A tryptophan on a beta strand is the landmark of this site on the molybdopterin synthase sulfur carrier subunit from Rhodospirillales. Around it lie two strand leucines, a histidine, and loops bearing phenylalanines, prolines and an isoleucine.

Target sequence: MWPAPRGWRRSSPALPRVTLKLFALLGARLPPGSVANATEVVTAEGTCVADILSGFGLTDRECHLVLLNGNFVPVDERASTRVTEGDAVAVWPPIGGG

The starting design is a helical minibinder of 70 residues: PPPGPSEAAAVEAILERLRIWGRRNGLDMNRVRRIAREVRRRRMDFREVRRYLRENGIDLMEVLESFENQ

Modelled complex:
């Protein structure tokens, strides 16, 4: 690699890239080739935690515990909690059927 | 201030996972039960639970991540 050609526009807003981790049976929702129960999600500016979950078809009932960078996100704050570049969202389903 | 309903439910979810994880890993279950009682007695929020478990030699993320895809 050497730098992109001089004069190439570089002021483009970077779209936030977020790591989504889906544990237990939710891991089946990850794209093929996902590693460590995780996938990278390219998001639009202003994306919230709820947008990411709904984008993967996850219902509120399926999302028992949601962490943003290791910090708990209450259900009623998922739609108002914005994500930024490098964030990690981790989701666990309810413990059921053992 | 005590945690709201959603956070209280998350704490209970953590305690349930801790109980299962502790049994699987051969922890002293009397100690695990004492931890759970204290968490409930003090009405700890998520951050306080994580700190309290760490003080007791338990990494919350290790507990949670042990529930891998089966």
């Amino acid at each position: 690699m050497w730098p992109a050609p001089r004069g190439w526009r570089r002021s483009s807003p970077a779209l936030p890239r977020v790591t989504l981790k889906l544990f237990a049976l939710l891991g089946a929702r990850l794209p093929p080739g996902s590693v460590a129960n995780a996938t990278e999600v390219v998001t639009a500016e202003g994306t919230c935690v709820a947008d990411i979950l709904s984008g993967f078809g996850l219902t509120d009932r399926e999302c028992h515990l949601v962490l943003l960078n290791g910090n708990f996100v209450p259900v009623d704050e998922r739609a108002s909690t914005r994500v930024t570049e490098g964030d990690a969202v981790a989701v666990w389903p309810p413990i059921g059927g053992g | 201030p005590p945690p709201g309903p959603s956070e209280a439910a998350a704490v209970e979810a953590i305690l349930e996972r801790l109980r299962i994880w502790g049994r699987r890993n051969g922890l002293d279950m009397n100690r695990v039960r004492r931890i759970a009682r204290e968490v409930r007695r003090r009405r700890m929020d998520f951050r306080e639970v994580r700190r309290y478990l760490r003080e007791n030699g338990i990494d919350l993320m290790e507990v949670l991540e042990s529930f891998e895809n089966q």

All structures and binding changes here come from computation, with nothing measured at the bench. Every mutation is in the binder, and each variant is built from and compared with the best design so far, called the template.

What happens with arginine in place of both Phe67 and Glu68?

Prediction: The variant comes out behind. In the binder's tail, Phe67 makes a backbone-to-backbone hydrogen bond with target Ala24, while Glu68 grazes target Ala24 and Asn37. Neither arginine keeps a lasting contact, which suggests that the tail loses its mooring.

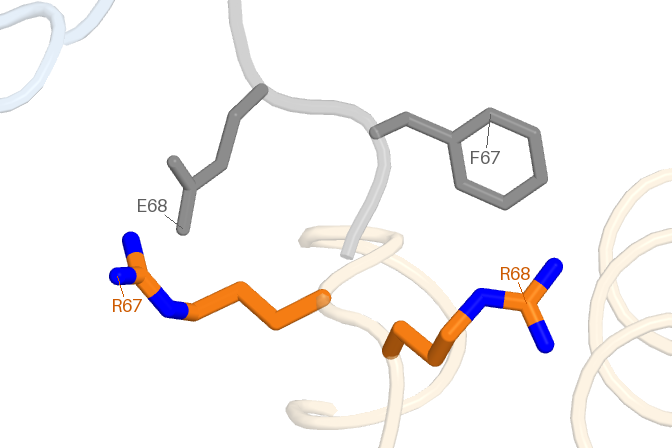
Arginine in place of Phe67 and Glu68, with the old binder laid onto the new pose, old side chains gray and new ones orange; target residues, blue in other close-ups, are too distant to draw. These views use one predicted model apiece and draw its polar contacts as dashes; the discussion ignores those that don't recur across predictions.

How about glycine in place of Leu64 and isoleucine in place of Phe67?

Prediction: Computed binding is greatly reduced. Leu64, on helix 4, rests against target Leu65 and Trp92, and its backbone hydrogen-bonds to that tryptophan. Glycine removes the side chain and tends to loosen helices. That is a plausible cause, but the variant has no reliable pose and the tail mutation may contribute.

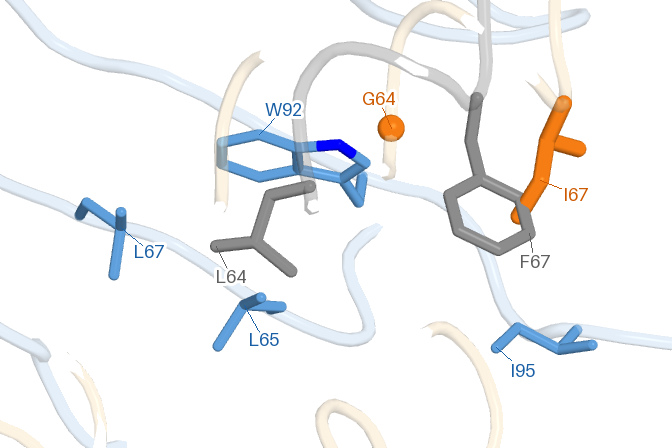
Glycine in place of Leu64 and isoleucine in place of Phe67, with target Leu65, Leu67, Trp92 and Ile95.

What does helix 1 make of aspartate in place of Glu16 and arginine in place of Ile20?

Prediction: The pair is computed to be unfavorable. Both original residues touch target Ile95. Aspartate keeps that contact and arginine does not, so the likelier cost is the loss of a hydrophobic partner for the target's isoleucine.

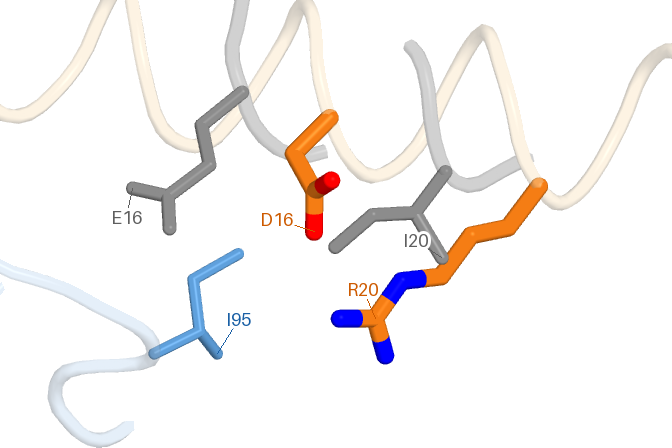
Aspartate in place of Glu16 and arginine in place of Ile20, with target Ile95.

What follows from serine in place of Ala10 and tyrosine in place of Leu64?

Prediction: This variant falls far behind. In the template, Ala10 lies against target Phe72, and Leu64 against target Leu65 and Trp92. Tyrosine may be too bulky for the leucine's niche, though with no dependable pose the contacts cannot confirm it.

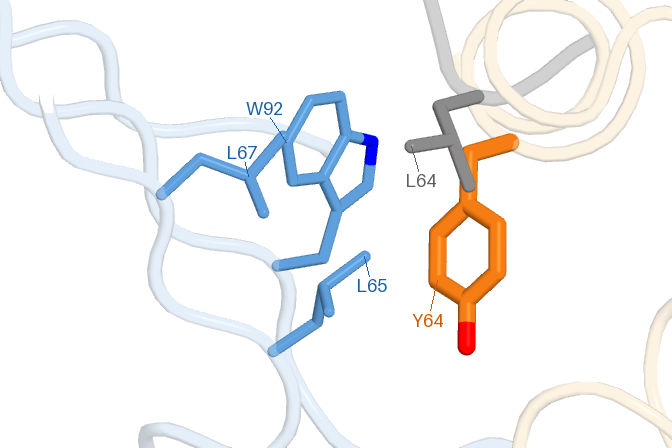
Tyrosine in place of Leu64, with target Leu65, Leu67 and Trp92.

How does the binder fare with alanine in place of Ser6 and isoleucine in place of Phe67?

Prediction: Modelled binding is reduced. Ser6, early in helix 1, touches target Pro74 and hydrogen-bonds to the backbone of target Val75. Alanine has no hydroxyl and merely brushes target Phe72. Meanwhile, Ile67 loses the tail's bond to target Ala24, and either loss could matter.

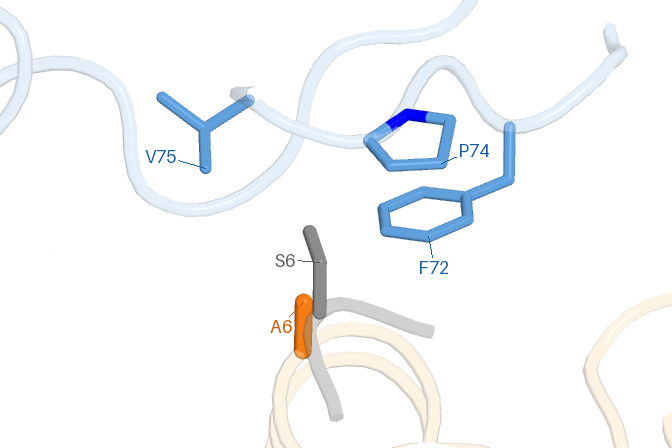
Alanine in place of Ser6, with target Phe72, Pro74 and Val75.

What if serine in place of Ala10 is paired with alanine in place of Arg17?

Prediction: Computed binding is essentially unchanged, and the starting design remains the template. Ala17 gives up arginine's hydrogen bond to the backbone of target Pro93 and most of its contact with target Ile95. Ser10 stays against target Phe72 and adds a bond to the backbone of target His64, so gains and losses may cancel. Serine's tolerance here points toward Tyr64 as the trouble in the earlier pairing.

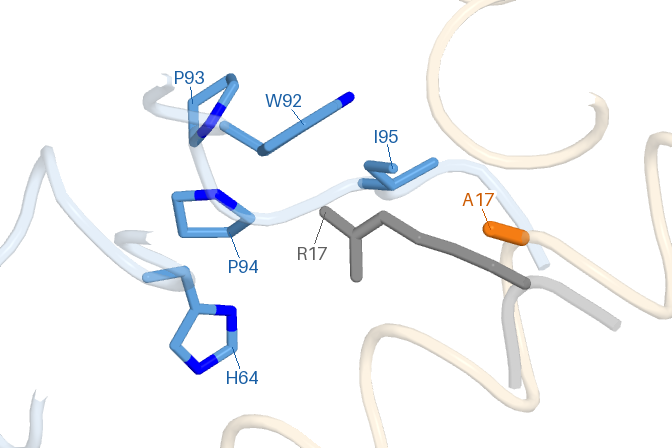
Alanine in place of Arg17, with target His64, Trp92, Pro93, Pro94 and Ile95.

What comes of leucine in place of Ala13 and tyrosine in place of Phe46?

Prediction: The variant comes out ahead and becomes the template. On helix 1, Ala13 hardly reaches target His64, whereas leucine presses against target His64 and Leu65. On helix 3, tyrosine keeps the ring's contacts with target Leu67, Asn71 and Phe72, and adds packing and a hydrogen bond at the backbone of target Gly70. Both mutations look useful, but their shares cannot be separated.

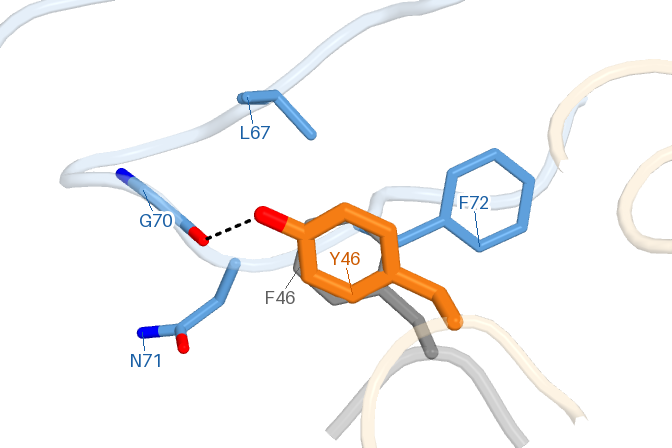
Tyrosine in place of Phe46, with target Leu67, Gly70, Asn71 and Phe72.

How does this template respond to aspartate in place of Glu7 and tyrosine in place of Glu65?

Prediction: Expected binding is reduced. On helix 4, Glu65 touches target Phe23 and forms a salt bridge with target Lys21. Tyrosine trades the charge pair for added contact with target Ala90 and Trp92. Asp7 still meets target Phe72, but neighboring Ser6 loses its bond to target Val75. The extra packing apparently fails to repay the lost polar interactions.

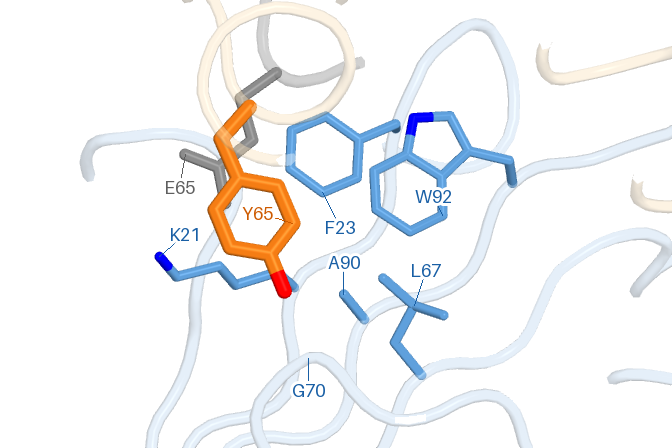
Tyrosine in place of Glu65, with target residues including Lys21, Phe23, Ala90 and Trp92.

What does arginine in place of Leu13 do on its own?

Prediction: It is computed to be strongly unfavorable. Arginine hydrogen-bonds to both the side chain and backbone of target His64, but gives up leucine's contact with target Leu65. Bringing a charge into this largely hydrophobic patch probably costs more than the new bonds return.

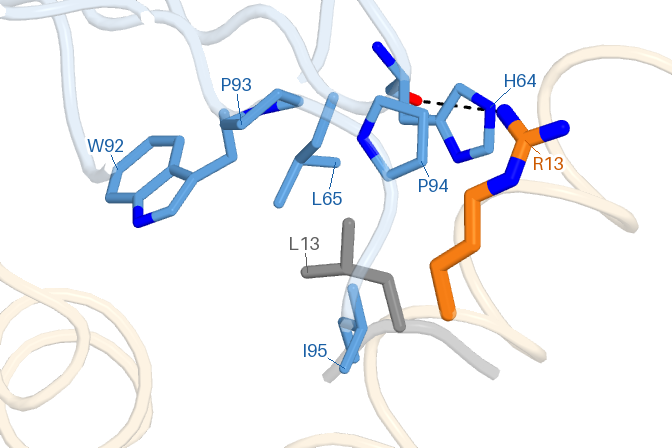
Arginine in place of Leu13, with target residues including His64, Leu65, Trp92 and Ile95.

What about aspartate in place of Ala10 and phenylalanine in place of Gln70?

Prediction: The variant lands far behind, with no trustworthy pose. Gln70, the binder's last residue, only skims target Ala24 and Leu25, while Ala10 sits directly against target Phe72. A carboxylate beside that ring is the more likely culprit, although the pairing leaves this unproven.

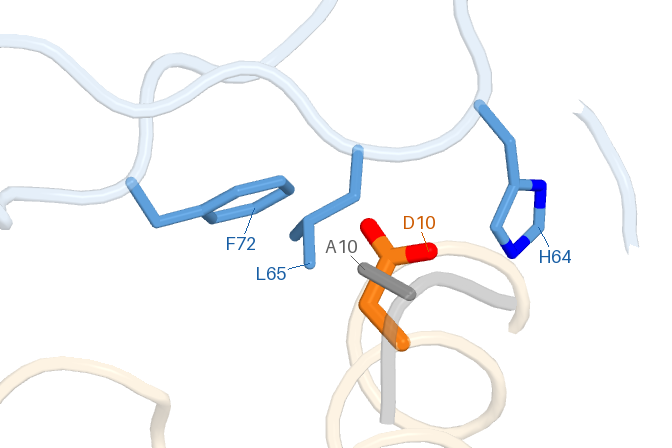
Aspartate in place of Ala10, with target His64, Leu65 and Phe72.

How does serine in place of Glu7 compare?

Prediction: This single mutation comes out behind. Glu7 lies along target Phe72, which serine scarcely reaches. Glutamate's methylene groups probably help cover the ring, a reminder that charged residues can also supply packing.

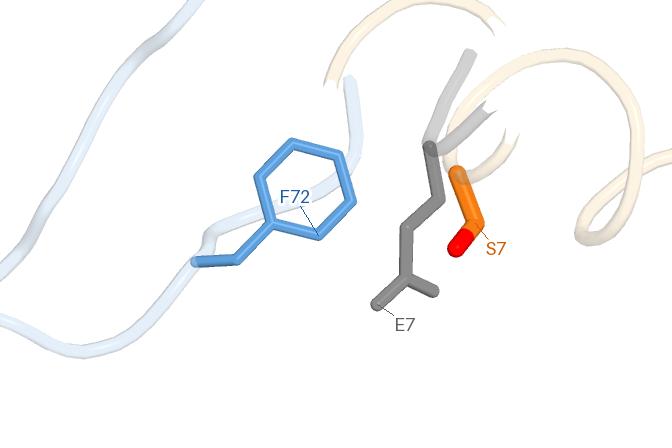
Serine in place of Glu7, with target Phe72.

What is the effect of serine in place of Ala9 and glycine in place of Asp45?

Prediction: Computed binding is improved, and both mutations join the template. Ala9 on helix 1 only brushes target His64, whereas serine hydrogen-bonds to it through both backbone and side chain. Binder position 45 lies in a loop and makes no steady contact before or after. The new bonds offer the visible explanation, but glycine could also help by relaxing the loop.

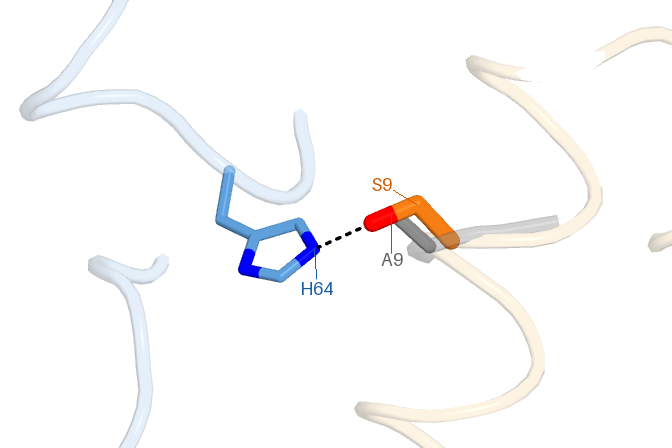
Serine in place of Ala9, with target His64.

Where does a variant stand with glutamate in place of Tyr46 and isoleucine in place of Leu64?

Prediction: It stands far behind and cannot be placed on the target with confidence. Glutamate removes the ring that covers target Leu67 and Phe72, along with the hydroxyl suited to bonding with target Gly70. Isoleucine branches closer to the backbone than leucine and may fit poorly against target Leu65 and Trp92. Either could be responsible.

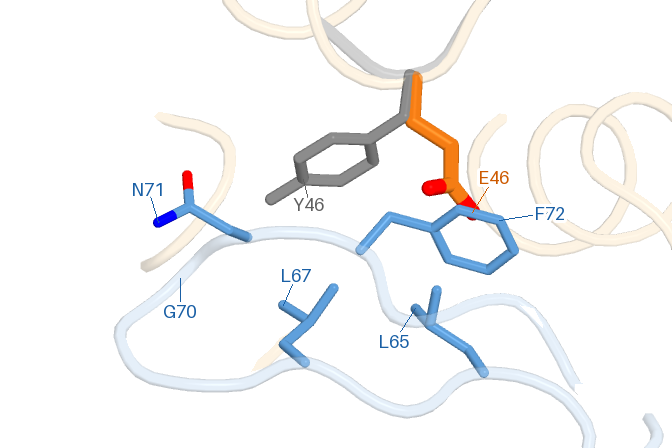
Glutamate in place of Tyr46, with the variant laid onto the template's pose beside target Leu65, Leu67, Gly70, Asn71 and Phe72.

What happens with tryptophan in place of Ser6 and tyrosine in place of Glu65?

Prediction: Modelled binding drops sharply. Tryptophan touches target Val75 but loses serine's hydrogen bond to its backbone. Tyrosine keeps the contact with target Phe23 and adds target Trp92. This echoes the earlier variants that lose the Val75 bond and trail their templates, although Tyr65 is never tested alone and may share the blame.

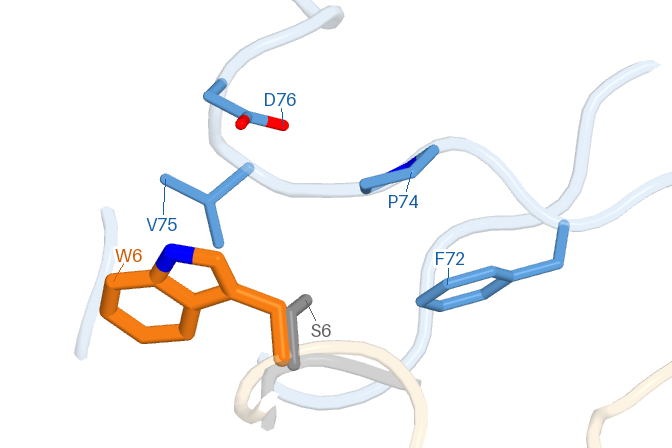
Tryptophan in place of Ser6, with target Phe72, Pro74, Val75 and Asp76.

How do glutamine in place of Leu13 and leucine in place of Arg50 play out?

Prediction: Together they are computed to be highly unfavorable, and no convincing pose emerges. Glutamine puts a polar amide where leucine contacts target His64, Leu65 and Ile95. On helix 3, leucine cannot reproduce the hydrogen bond from Arg50 to the backbone of target Gly70. Both are plausible costs.

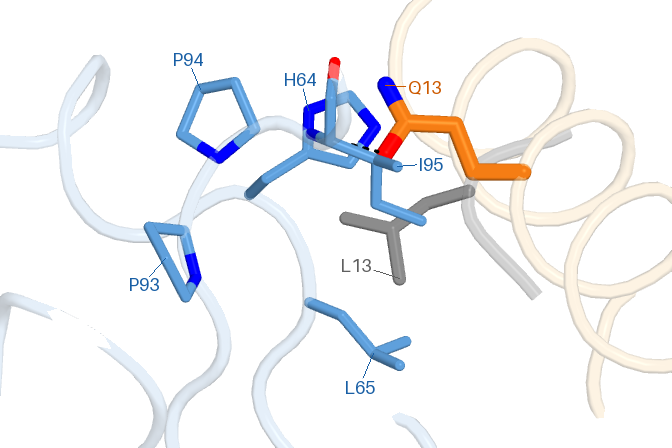
Glutamine in place of Leu13, with target His64, Leu65, Pro93, Pro94 and Ile95.

What does tyrosine in place of Arg17 do?

Prediction: It comes out ahead and is carried into the template. Before the mutation, Arg17 contacts only target Ile95. Tyrosine keeps that contact, meets target Trp92 and hydrogen-bonds to the backbone of target Pro93. Nearby, binder Leu13 shifts from target Leu65 to Pro94, and binder Ile14 takes up the Leu65 contact. A ring tipped with a hydroxyl seems well matched to a hydrophobic patch edged by exposed backbone.

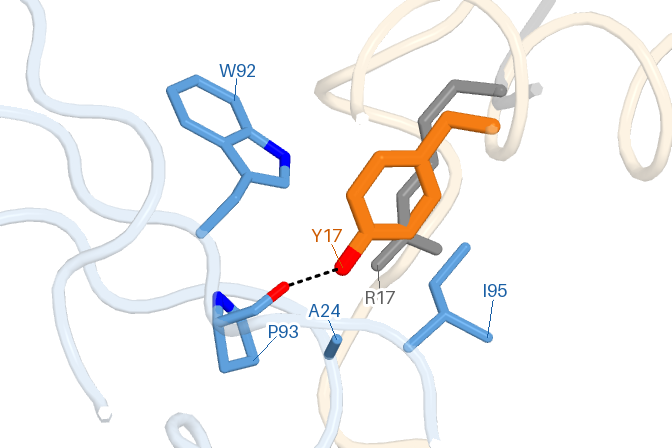
Tyrosine in place of Arg17, with target Ala24, Trp92, Pro93 and Ile95.

How about phenylalanine in place of Met61?

Prediction: Computed binding stays about level, so the template keeps methionine. Both side chains reach from helix 4 to target Leu67. The ring also touches target Gly70, and binder Ser6 regains contact with target Pro74, but these additions bring no clear benefit.

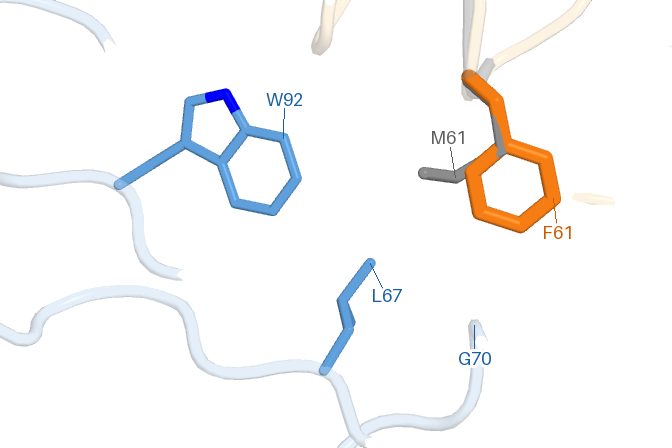
Phenylalanine in place of Met61, with target Leu67, Gly70 and Trp92.

The best design overall carries serine in place of Ala9, leucine in place of Ala13, tyrosine in place of Arg17, glycine in place of Asp45 and tyrosine in place of Phe46. It comes out far ahead of the start in the prediction, with a confidently modelled interface.

Its sequence is: PPPGPSEASAVELILEYLRIWGRRNGLDMNRVRRIAREVRRRRMGYREVRRYLRENGIDLMEVLESFENQ

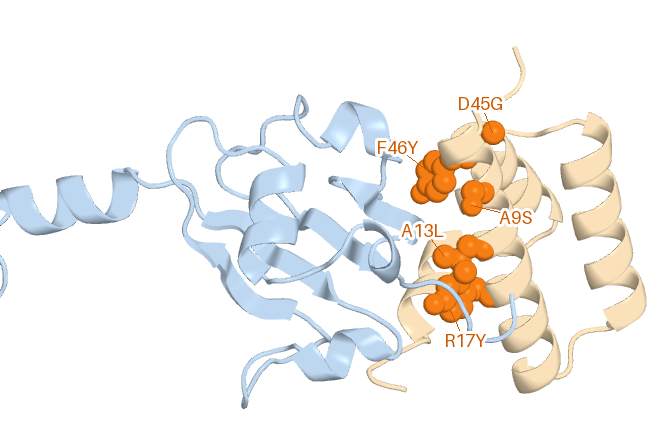
The whole final complex, with the target pale blue, the binder pale orange and the side chains that differ from the start as orange spheres.

What this target wants, as far as the predictions go, is fitted hydrophobic packing bordered by hydrogen bonds to its loop backbones. They favor leucine at binder position 64 against target Leu65 and Trp92, leucine at 13 against target His64, Pro94 and Ile95, and isoleucine at 20 beside target Ile95. Tyrosines at binder positions 17 and 46 do both jobs, the first covering target Trp92 while bonding to Pro93, the second covering target Leu67 and Phe72 while bonding to Gly70. Binder position 61 accepts methionine or phenylalanine.

Around that core, the predictions favor binder serines at 6 and 9 for bonds to target Val75 and His64, glutamate at 7 and a small neutral residue at 10 against target Phe72, arginine at 50 for target Gly70, and a tail that keeps its backbone bond to target Ala24. They argue directly against arginine at binder position 13 and serine at 7. Less certainly, since the mutations come in pairs, they discourage charge at binder positions 10, 20 and 46, large rings at 6 and 65, and replacing the binder's Leu64 or Phe67.